Side-chain edits to an antibody Fv modelled against a ProQ/FinO domain

The binder covers a largely helical surface of a ProQ/FinO domain-containing protein from Betaproteobacteria. This surface is rich in lysine and arginine, interspersed with glutamines, glutamates and hydrophobic side chains. All structures here are computed rather than measured, as is every judgement that an edit strengthens, weakens or preserves binding.

Target sequence: MPNIPQHRDPVLAQLIAAYPAFRDTRPLALGIHKLIMAAHPEIDKGALRKTLQRYTAATKYLKAIAAGGARFGLDGQPAGEITAEQQKQAADSVKERFRKQAEQRREMLKAQEHQTKLNQLVDKFKQR

Starting Fv: VH: QVQLQESGPGLVKPSQTLSLTCTVSAYFKDGPDDWNWIRQHPGKGLEWIGYIDMFDDTYYNPSLKSRVTISRDTSKNQFSLKLSSVTAADTAVYYCARIGGYGGSLSWGQGTTLTVSS VL: DIQMTQSPSSLSASVGDRVTITCRASQNIDDEFAWYQQKPGKVPKPLIYSATNLQSGVPSRFSGSGSGTDFTLTISSLQPEDVATYFCHQSYSDPLTFGAGTKLELK

This is the structural model for those sequences.
């Protein structure tokens, strides 16, 4: 569940400020990068590429794709659809991320429980 | 999830141009993926060759830039590598790989061995 | 160019051991970092993307940690099938670069 703080990504900050599709984490139209470049020729293409890669890889965005439905352009209007295949891929990715997090949490709780038992043993010896 | 498969010759003579093609599953046109070529010399580590991005811009390893061309054909779900003026030093396993894009996951092809032999 | 320095270059461990492999980037790369496993005669297999996220199908005994310049791959309890060479990789800045690898063997 990595998030990039807005201050670390000035391109993302600009897009969020300008467009509801980014503010609301709406599914983006295919080819949105071309629309952004047309509206904002001052944005560096390399920076935009990285911004979109990180943004669309985030769990929050994948959840929006997994919900299905329309994609949206910069004007906030429907611009294409999420295919069943794309929806399934996003849903599977989200499910796998949460499954791995649950497994990691169980491992952390086991390690914490072990440390607690070690601390209790240490305290027992100190009371001697 | 994304499947990649390299194809090309197994053997190339010195001074010729190597040409490899990577065929990608139906997801090639979607999202902001970087489509990479990477190679591994015998007994050595991995070397990034270059990629082509969603804008069709290409980025190459400076050590190879003068000899490398990467291109794509989205109608065939393919992207390609050309490496000119090959020598024995170009003998390696060549991989295509997707880095970036939806889900953040990484995908590698099966690899294809290229031998440059006189 | 961003240099990725892996350590150790090789190590031996017993089944059940906790194994730690580190990778240091020569400059900040945020979380644009991945770990790969390569078994002898096989293609590299992704393990961890974005520094901490397990790739699909990777056992939960693998974990990644770190951000910025210092990154760690941990195997909580080594299994025989984990014998492999492990590579780190940065995708922050061109040229993309890899660590030299860590060869993991059983005692």
């Amino acid at each position: 569940m990595p998030n990039i703080p807005q201050h670390r990504d000035p391109v993302l900050a600009q897009l969020i400020a300008a467009y509801p599709a980014f503010r609301d984490t709406r599914p983006l139209a295919l080819g949105i990068h071309k629309l952004i470049m047309a509206a904002h020729p001052e944005i560096d293409k390399g920076a935009l590429r990285k911004t979109l890669q990180r943004y669309t890889a985030a769990t929050k965005y994948l959840k929006a794709i997994a919900a299905g439905g329309a994609r949206f352009g910069l004007d906030g209007q429907p611009a294409g659809e999420i295919t069943a295949e794309q929806q399934k891929q996003a849903a599977d990715s989200v499910k796998e991320r949460f499954r791995k997090q649950a497994e990691q949490r169980r491992e952390m709780l086991k390690a914490q429980e072990h440390q607690t038992k070690l601390n209790q043993l240490v305290d027992k010896f100190k009371q001697r | 999830q994304v499947q990649l498969q390299e194809s090309g010759p197994g053997l190339v003579k010195p001074s010729q141009t190597l040409s490899l093609t990577c065929t990608v599953s139906a997801y090639f046109k979607d999202g902001p993926d970087d489509w990479n070529w990477i190679r591994q010399h015998p007994g050595k580590g991995l070397e990034w060759i270059g990629y082509i991005d969603m804008f069709d811009d290409t980025y190459y390893n400076p050590s190879l830039k003068s000899r490398v061309t990467i291109s794509r054909d989205t109608s065939k779900n393919q992207f390609s590598l050309k490496l000119s003026s090959v020598t024995a030093a170009d003998t390696a396993v060549y991989y295509c790989a997707r880095i970036g894009g939806y889900g953040g996951s990484l995908s590698w092809g099966q690899g294809t061995t290229l031998t440059v032999s006189s | 160019d961003i240099q990725m320095t892996q350590s150790p270059s090789s190590l031996s461990a017993s089944v059940g051991d906790r194994v730690t492999i580190t990778c240091r980037a020569s400059q900040n790369i945020d979380d644009e970092f991945a770990w790969y496993q390569q078994k002898p005669g096989k293609v590299p297999k992704p393990l961890i993307y974005s520094a901490t996220n397990l790739q699909s199908g990777v056992p939960s005994r693998f974990s990644g940690s770190g951000s910025g310049t210092d990154f760690t791959l941990t195997i909580s309890s080594l299994q025989p099938e984990d014998v492999a060479t492990y590579f780190c990789h940065q995708s922050y800045s061109d040229p993309l670069t890899f660590g030299a690898g860590t060869k993991l063997e059983l005692k």

Binder residues are marked HC (heavy chain) or LC (light chain), and unmarked residues belong to the target. Numbering is sequential along each chain and follows no antibody scheme.

1. The first edit is HC Tyr59Asn, in CDR-H2, where the tyrosine only grazes Arg49. The prediction for this variant is that it binds the target far better than the starting design, and the edit is carried forward. The asparagine makes no lasting contact. Elsewhere, LC Ser56 gains a hydrogen bond to Glu96, while the links from HC Asp30 to Gln86, HC Asp53 to Arg49 and LC Ser60 to Glu103 lapse. These changes do not explain the gain.

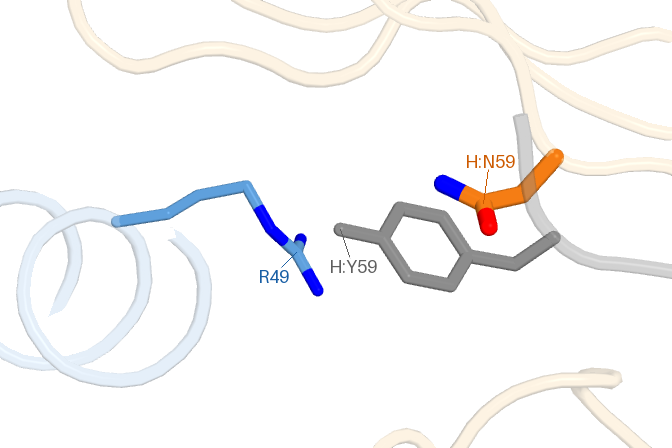
HC Tyr59Asn near Arg49, with the old side chain gray, the new one orange and the target blue. Only one of the repeated predictions is pictured each time, with dashes for its possible hydrogen bonds; the text follows the consensus of the predictions, so the two can differ.

2. HC Phe28Tyr/Pro32Met and LC Leu54Ile alter CDR-H1 and CDR-L2. The phenylalanine rests on Gln86, the proline lies against Leu52, Gln53 and Thr56 with a backbone hydrogen bond to Gln53, and the leucine brushes Lys100. Swapping in these residues is predicted to give a stronger binder, which becomes the best design so far. In a shifted pose, the methionine keeps the proline's contacts, the tyrosine skims Leu30 and the isoleucine packs against Lys100. HC Asp30 trades packing on Leu30 for a salt bridge to Arg71, and HC Met54 reaches Gln53. These contacts may underlie the gain, though no single edit can be credited.

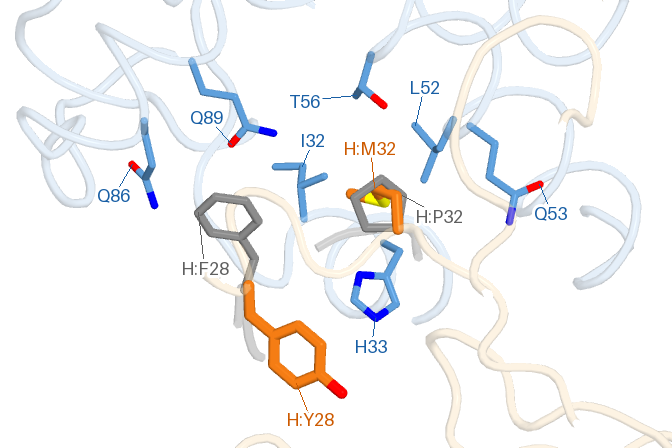
HC Phe28Tyr/Pro32Met with Ile32, His33, Leu52, Gln53, Thr56, Gln86 and Gln89.

3. LC Asp31Lys reverses a CDR-L1 charge that has no stable target contact in the best design so far. In the model, this edit weakens binding, and it is dropped. The lysine finds no partner either. HC Tyr28 gains packing against Gln89, but LC Tyr92 loses its backbone hydrogen bond to Lys50. A positive charge plausibly suits the neighbourhood of Lys50 and Arg54 poorly, even without direct contact.

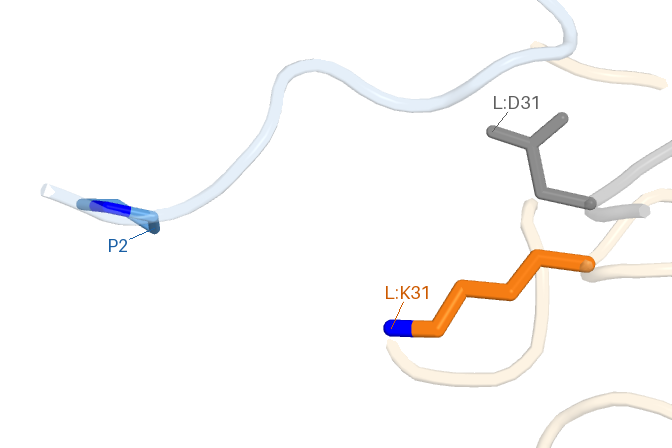
LC Asp31Lys with the target's Pro2.

4. HC Ile99Thr and LC Ser91Gly/Tyr92Glu/Ser93Ala change both CDR3 loops. The isoleucine grazes Gln53, LC Ser91 and LC Tyr92 hydrogen-bond to Lys50 through their backbones, and LC Ser93 has no steady partner. The variant is predicted to perform on par with the best design so far and is not kept. Both backbone bonds survive, as does the light touch on Gln53, and HC Tyr102 gains Ala57 and Ala58. The new glutamate forms a salt bridge with Lys50 while LC Glu32 loses its own, which suggests an even exchange.

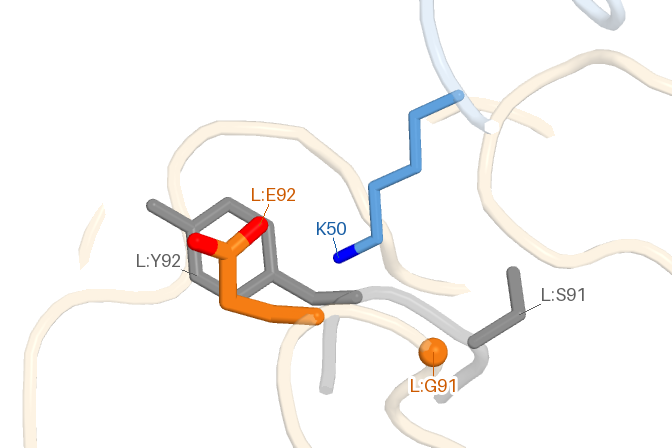
LC Ser91Gly/Tyr92Glu beside Lys50.

5. HC Lys29Glu/Gly31Ile/Met54Pro is combined with LC Gln55Ala. The methionine packs against His33, Arg49 and Gln53 and makes a backbone hydrogen bond to His33. The others touch lightly: the lysine at Leu30 and Gln86, the glycine at His33, the glutamine at Lys100. This variant is expected to bind far worse and is discarded. Proline retains His33 and Arg49 but loses Gln53, and the isoleucine makes no lasting contact. Losing the methionine's reach may contribute, although that edit is not isolated.

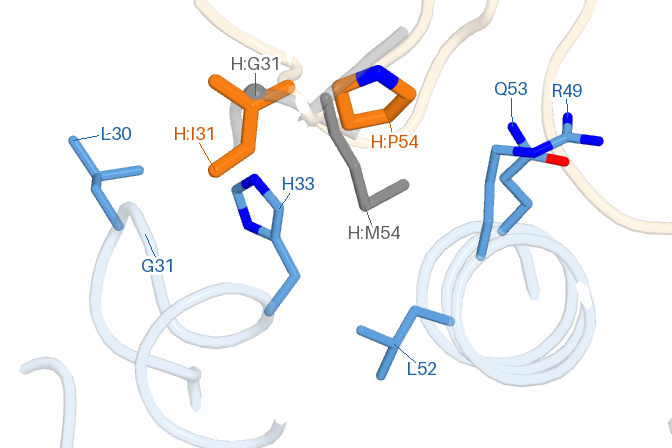
HC Gly31Ile/Met54Pro with Leu30, His33, Arg49, Leu52 and Gln53.

6. HC Tyr27Arg/Tyr51Leu/Phe55Leu/Tyr102Lys replaces aromatic residues in all three heavy-chain loops. HC Tyr27 brushes Gln89, HC Tyr51 hydrogen-bonds to Arg49, HC Phe55 lies against His33, Met37 and Lys45, and HC Tyr102 rests on Ile4. The computed result is a far poorer binder than the best design so far, and it is set aside. No reliable pose emerges, so new contacts cannot be assigned. Lost ring packing and added positive charge near a basic surface are both plausible causes.

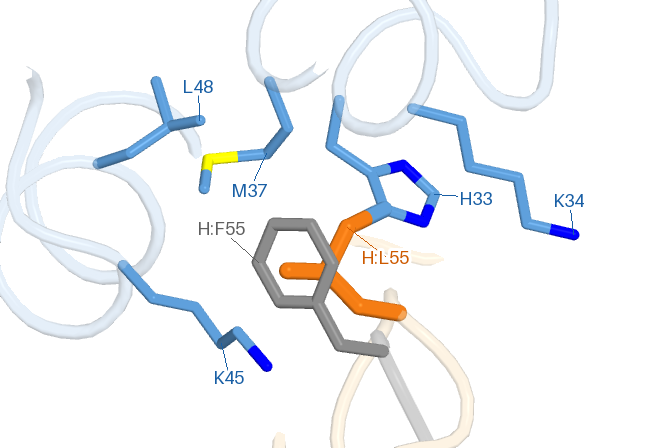
HC Phe55Leu with His33, Lys34, Met37, Lys45 and Leu48.

7. HC Ala26Lys/Tyr28Asn/Lys29Glu comes with LC Ile54Leu, a return to the starting residue. The alanine has no steady contact, the tyrosine skims Leu30, the old lysine skims Leu30 and Gln86, and the isoleucine packs against Lys100. The prediction here is better binding, and all four edits are carried forward. HC Asn28 settles against Glu85, Gln86 and Gln89, and HC Glu29 hydrogen-bonds to Gln89, while HC Lys26 stays unengaged. LC Leu54 contacts Lys100 and Gln104, and HC Tyr102 gains Leu62. A closer polar fit between CDR-H1 and the Gln89 helix may account for the improvement.

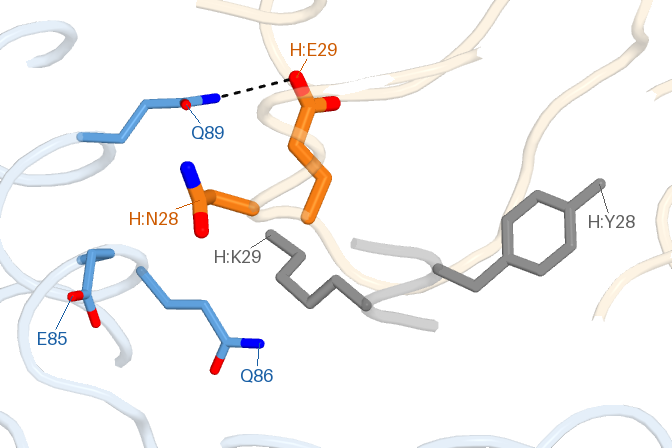
HC Tyr28Asn/Lys29Glu with Glu85, Gln86 and Gln89, the old binder overlaid on the new pose.

8. LC Ser56Ile enlarges a CDR-L2 residue that just reaches Glu96. Swapping in isoleucine is predicted to leave an equally good binder, so the serine stays. The isoleucine packs against Glu96, but LC Ser60 loses its hydrogen bond to Glu103. Nonpolar contact with a charged side chain probably offers little.

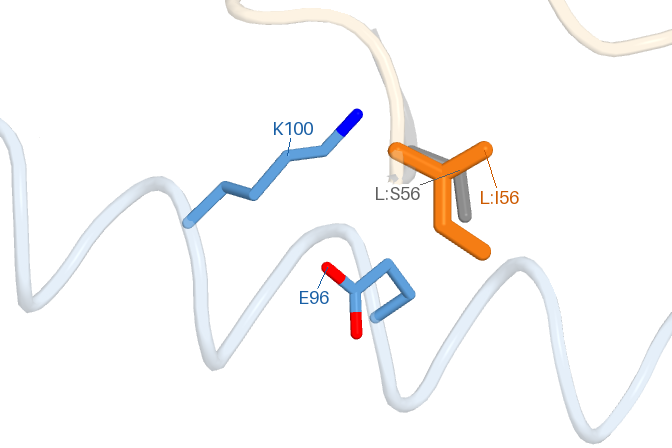
LC Ser56Ile with Glu96 and Lys100.

9. HC Asp30Glu/Met54Lys/Tyr102Arg is paired with LC Leu54Phe. The aspartate engages Tyr61 and Arg71, and the methionine spans His33, Arg49 and Gln53. The tyrosine contacts Leu62, Gln89 and Arg97, and the leucine Lys100 and Gln104. In the model, these edits greatly weaken binding, and none is kept. The pose moves, and although the glutamate holds the aspartate's partners, the lysine and arginine make only glancing contacts and the phenylalanine no steady one. CDR-H1 also loses much of its hold on the Gln89 helix. Cations are probably poor substitutes for packing residues on this basic face.

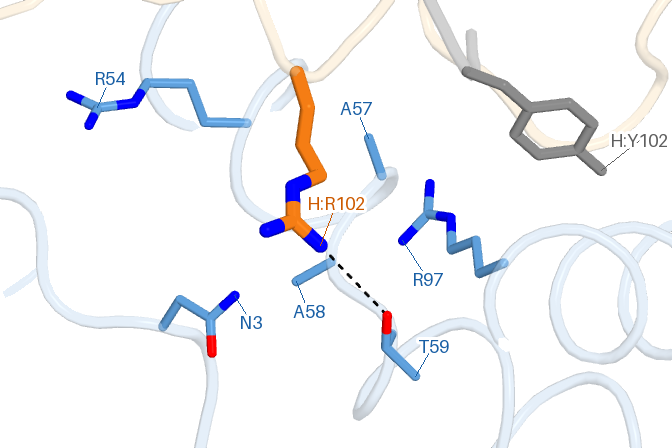
HC Tyr102Arg with Asn3, Arg54, Ala57, Ala58, Thr59 and Arg97, the old binder overlaid on the new pose.

10. HC Tyr51Arg and LC Tyr49Phe/Thr52Ser replace, respectively, a hydrogen-bond partner of Arg49, a framework residue grazing Arg97 and a residue without stable contact. Against the target, the variant is computed to match the best design so far, which is retained. The arginine sits near the like-charged Arg49, and neither new LC residue engages. HC Met32 gains packing against His33, and HC Tyr102 gains it against Arg97 while leaving Leu62. These gains may offset the repulsion, or the original hydrogen bond may matter little.

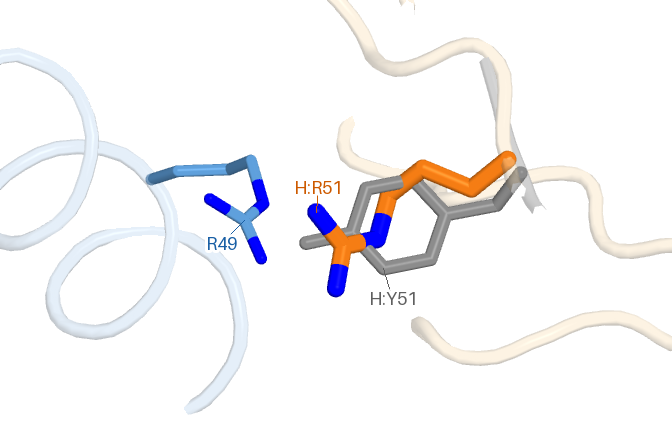
HC Tyr51Arg beside Arg49.

11. HC Asp34Asn/Met54Gln is made with LC Leu54Tyr. The aspartate forms a salt bridge with Arg49 and a hydrogen bond with Gln53, the methionine packs against both and His33, and the leucine meets Lys100 and Gln104. The variant is expected to bind far worse and is dropped. In a shifted pose, the asparagine only brushes Arg49 and Gln53, the glutamine disengages, and the tyrosine makes a backbone hydrogen bond to Gln104. HC Asn28 and HC Glu29 also lose contacts. Removing both charge pairing and nonpolar packing around Arg49 is a likely cause.

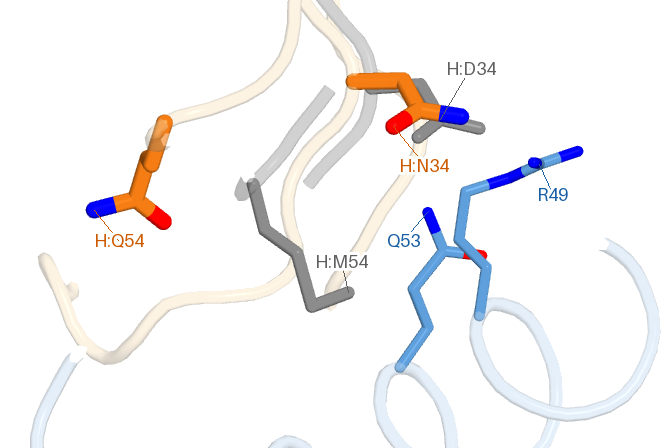
HC Asp34Asn/Met54Gln with Arg49 and Gln53, the old binder overlaid on the new pose.

12. HC Asn28Ser/Gly31Val/Met32Pro/Met54Val spans CDR-H1 and CDR-H2. The asparagine lies against Glu85, Gln86 and Gln89, the glycine grazes His33, HC Met32 covers Leu52 and Gln53, and HC Met54 bridges His33, Arg49 and Gln53. The modelled result is a far poorer binder, and it is not adopted. Proline preserves the contacts at its position, but serine offers only a hydrogen bond to Gln86, HC Val31 skims Thr56, and HC Val54 reaches only His33. Neighbouring hydrogen bonds to Gln89 and Tyr61 disappear. The shorter HC Ser28 and HC Val54 may leave the interface underfilled.

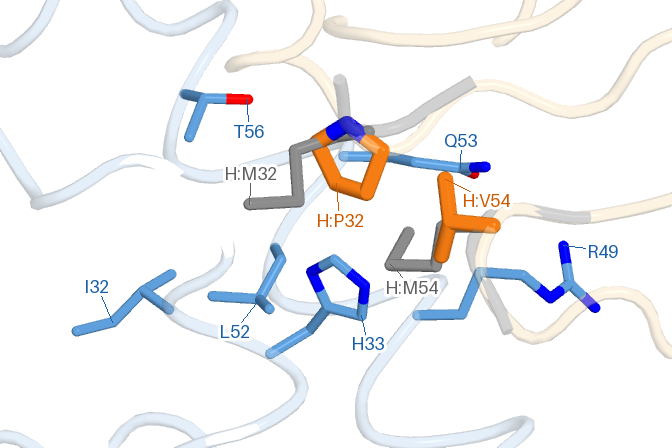
HC Met32Pro/Met54Val with Ile32, His33, Arg49, Leu52, Gln53 and Thr56.

13. LC Ser56Pro revisits the serine that lightly touches Glu96. The prediction for this variant is about the same binding, and the serine is again kept. Proline packs against Glu96 with no other change in contacts. As with isoleucine, extra packing here appears to add little.

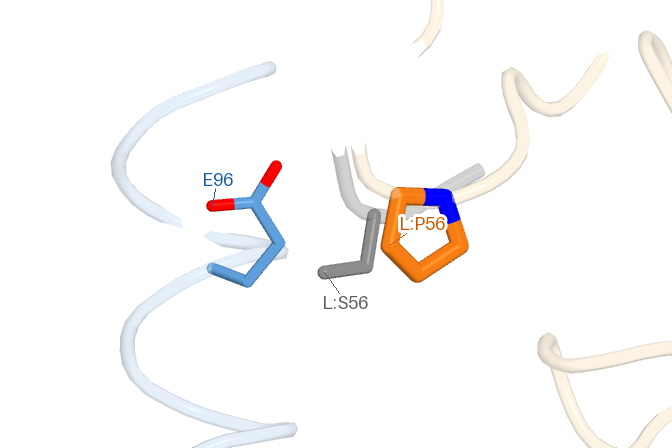
LC Ser56Pro beside Glu96.

14. HC Glu29Tyr replaces the glutamate that hydrogen-bonds to Gln89. Swapping in tyrosine is predicted to leave a much weaker binder, so the glutamate stays. The ring merely grazes Gln86 and the pose shifts, costing the packing of HC Asp30 on Tyr61, HC Tyr102 on Leu62 and LC Leu54 on Lys100. This single edit suggests that the glutamate, through its hydrogen bond or its charge, helps seat the whole Fv in this design.

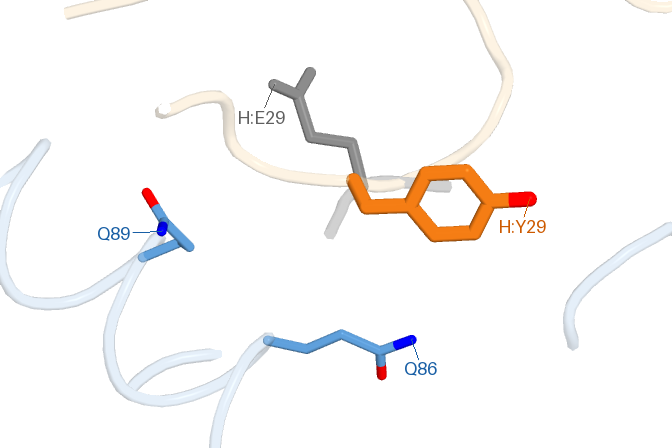
HC Glu29Tyr with Gln86 and Gln89.

15. HC Asp33Glu/Phe55Ile/Asp57Ser changes, in order, an aspartate brushing Gln53, the ring against His33, Met37 and Lys45, and a salt-bridge partner of Lys45. In the model, these edits sharply weaken binding, and they are discarded. The complex cannot be placed with confidence. Lys45 would lose both a packing partner and a countercharge, a plausible but unconfirmed explanation.

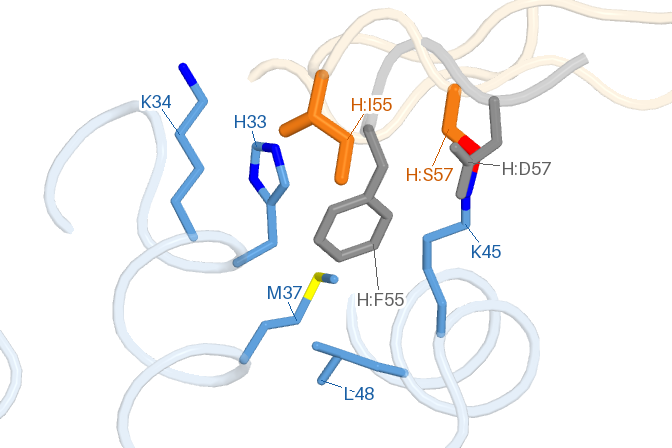
HC Phe55Ile/Asp57Ser with His33, Lys34, Met37, Lys45 and Leu48.

16. HC Met54Phe/Phe55Arg/Gly101Ala/Tyr102Asp alters CDR-H2 and CDR-H3. The methionine and phenylalanine together cover His33, Met37, Lys45, Arg49 and Gln53. The glycine grazes Ala57, and the tyrosine contacts Leu62, Gln89 and Arg97. The variant is predicted to perform far worse than the best design so far and is not kept. No dependable pose is available to show why, but arginine probably fits poorly beside Lys45, and aspartate cannot reproduce a tyrosine's packing.

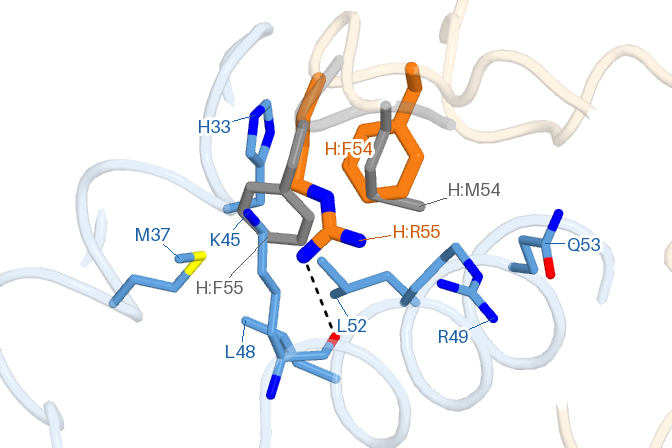
HC Met54Phe/Phe55Arg with His33, Met37, Lys45, Leu48, Arg49, Leu52 and Gln53.

17. LC Glu32Asp/Leu54Gln/Tyr92Gln edits each light-chain loop. The glutamate pairs with Lys50 and Arg54, the leucine packs against Lys100 and Gln104, and the tyrosine's backbone bonds to Lys50. The variant is expected to bind about equally and is not adopted. The shorter aspartate keeps only Arg54, LC Gln54 leaves Gln104 but packs against and hydrogen-bonds to Lys100, and LC Gln92 preserves the backbone bond. Small losses and gains seem to balance.

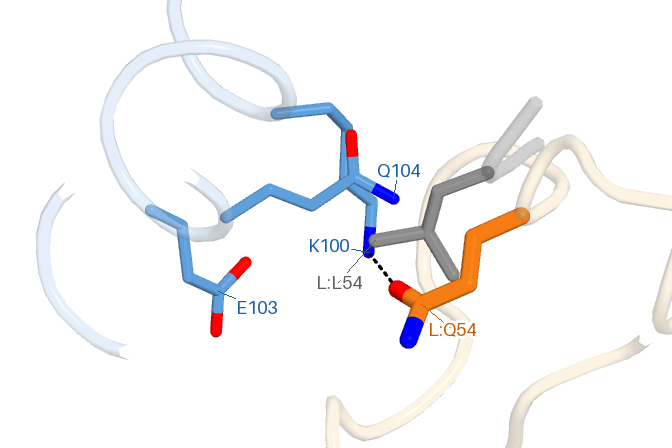
LC Leu54Gln with Lys100, Glu103 and Gln104.

The best design overall is variant 7, which has a confidently modelled interface and is predicted to bind far better than the start. It accumulates variants 1, 2 and 7, for a net change of HC Ala26Lys/Phe28Asn/Lys29Glu/Pro32Met/Tyr59Asn with the original light chain.

Final Fv: VH: QVQLQESGPGLVKPSQTLSLTCTVSKYNEDGMDDWNWIRQHPGKGLEWIGYIDMFDDTNYNPSLKSRVTISRDTSKNQFSLKLSSVTAADTAVYYCARIGGYGGSLSWGQGTTLTVSS VL: DIQMTQSPSSLSASVGDRVTITCRASQNIDDEFAWYQQKPGKVPKPLIYSATNLQSGVPSRFSGSGSGTDFTLTISSLQPEDVATYFCHQSYSDPLTFGAGTKLELK

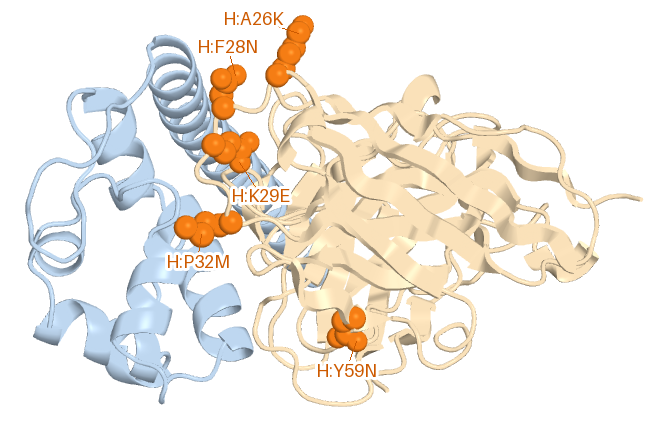
The final complex, with the target pale blue, the binder pale orange and side chains that differ from the start as orange spheres.

The predictions favor a binder that meets this target's basic residues with carboxylates: HC Asp30 at Arg71, HC Asp34 and HC Asp53 at Arg49, HC Asp57 at Lys45, and an acid at LC 32 facing Arg54. Among these, they favor a long, flexible nonpolar side chain at HC 54, aromatic rings at HC 55 and HC 102, and nonpolar cover of Leu52 and Gln53 from HC 32. Every variant replacing HC Met54, HC Phe55 or HC Tyr102 is predicted to bind far worse, although each carries other edits too. Along the Gln89 helix, the polar pair HC Asn28 and HC Glu29 is preferred, with only the glutamate tested alone. At HC 59, asparagine is much preferred to tyrosine, for reasons the contacts do not reveal.

The models tolerate variation at LC 56, and at LC 91 and LC 92, which hold Lys50 through the backbone. They disfavor tyrosine at HC 29, lysine at LC 31, and combinations that neutralize the heavy-chain acids or put charges in place of the main packing residues. Added positive charge is not always penalized, as HC Lys26 and HC Arg51 show, but the predictions favor keeping it out of HC 54, HC 55 and HC 102.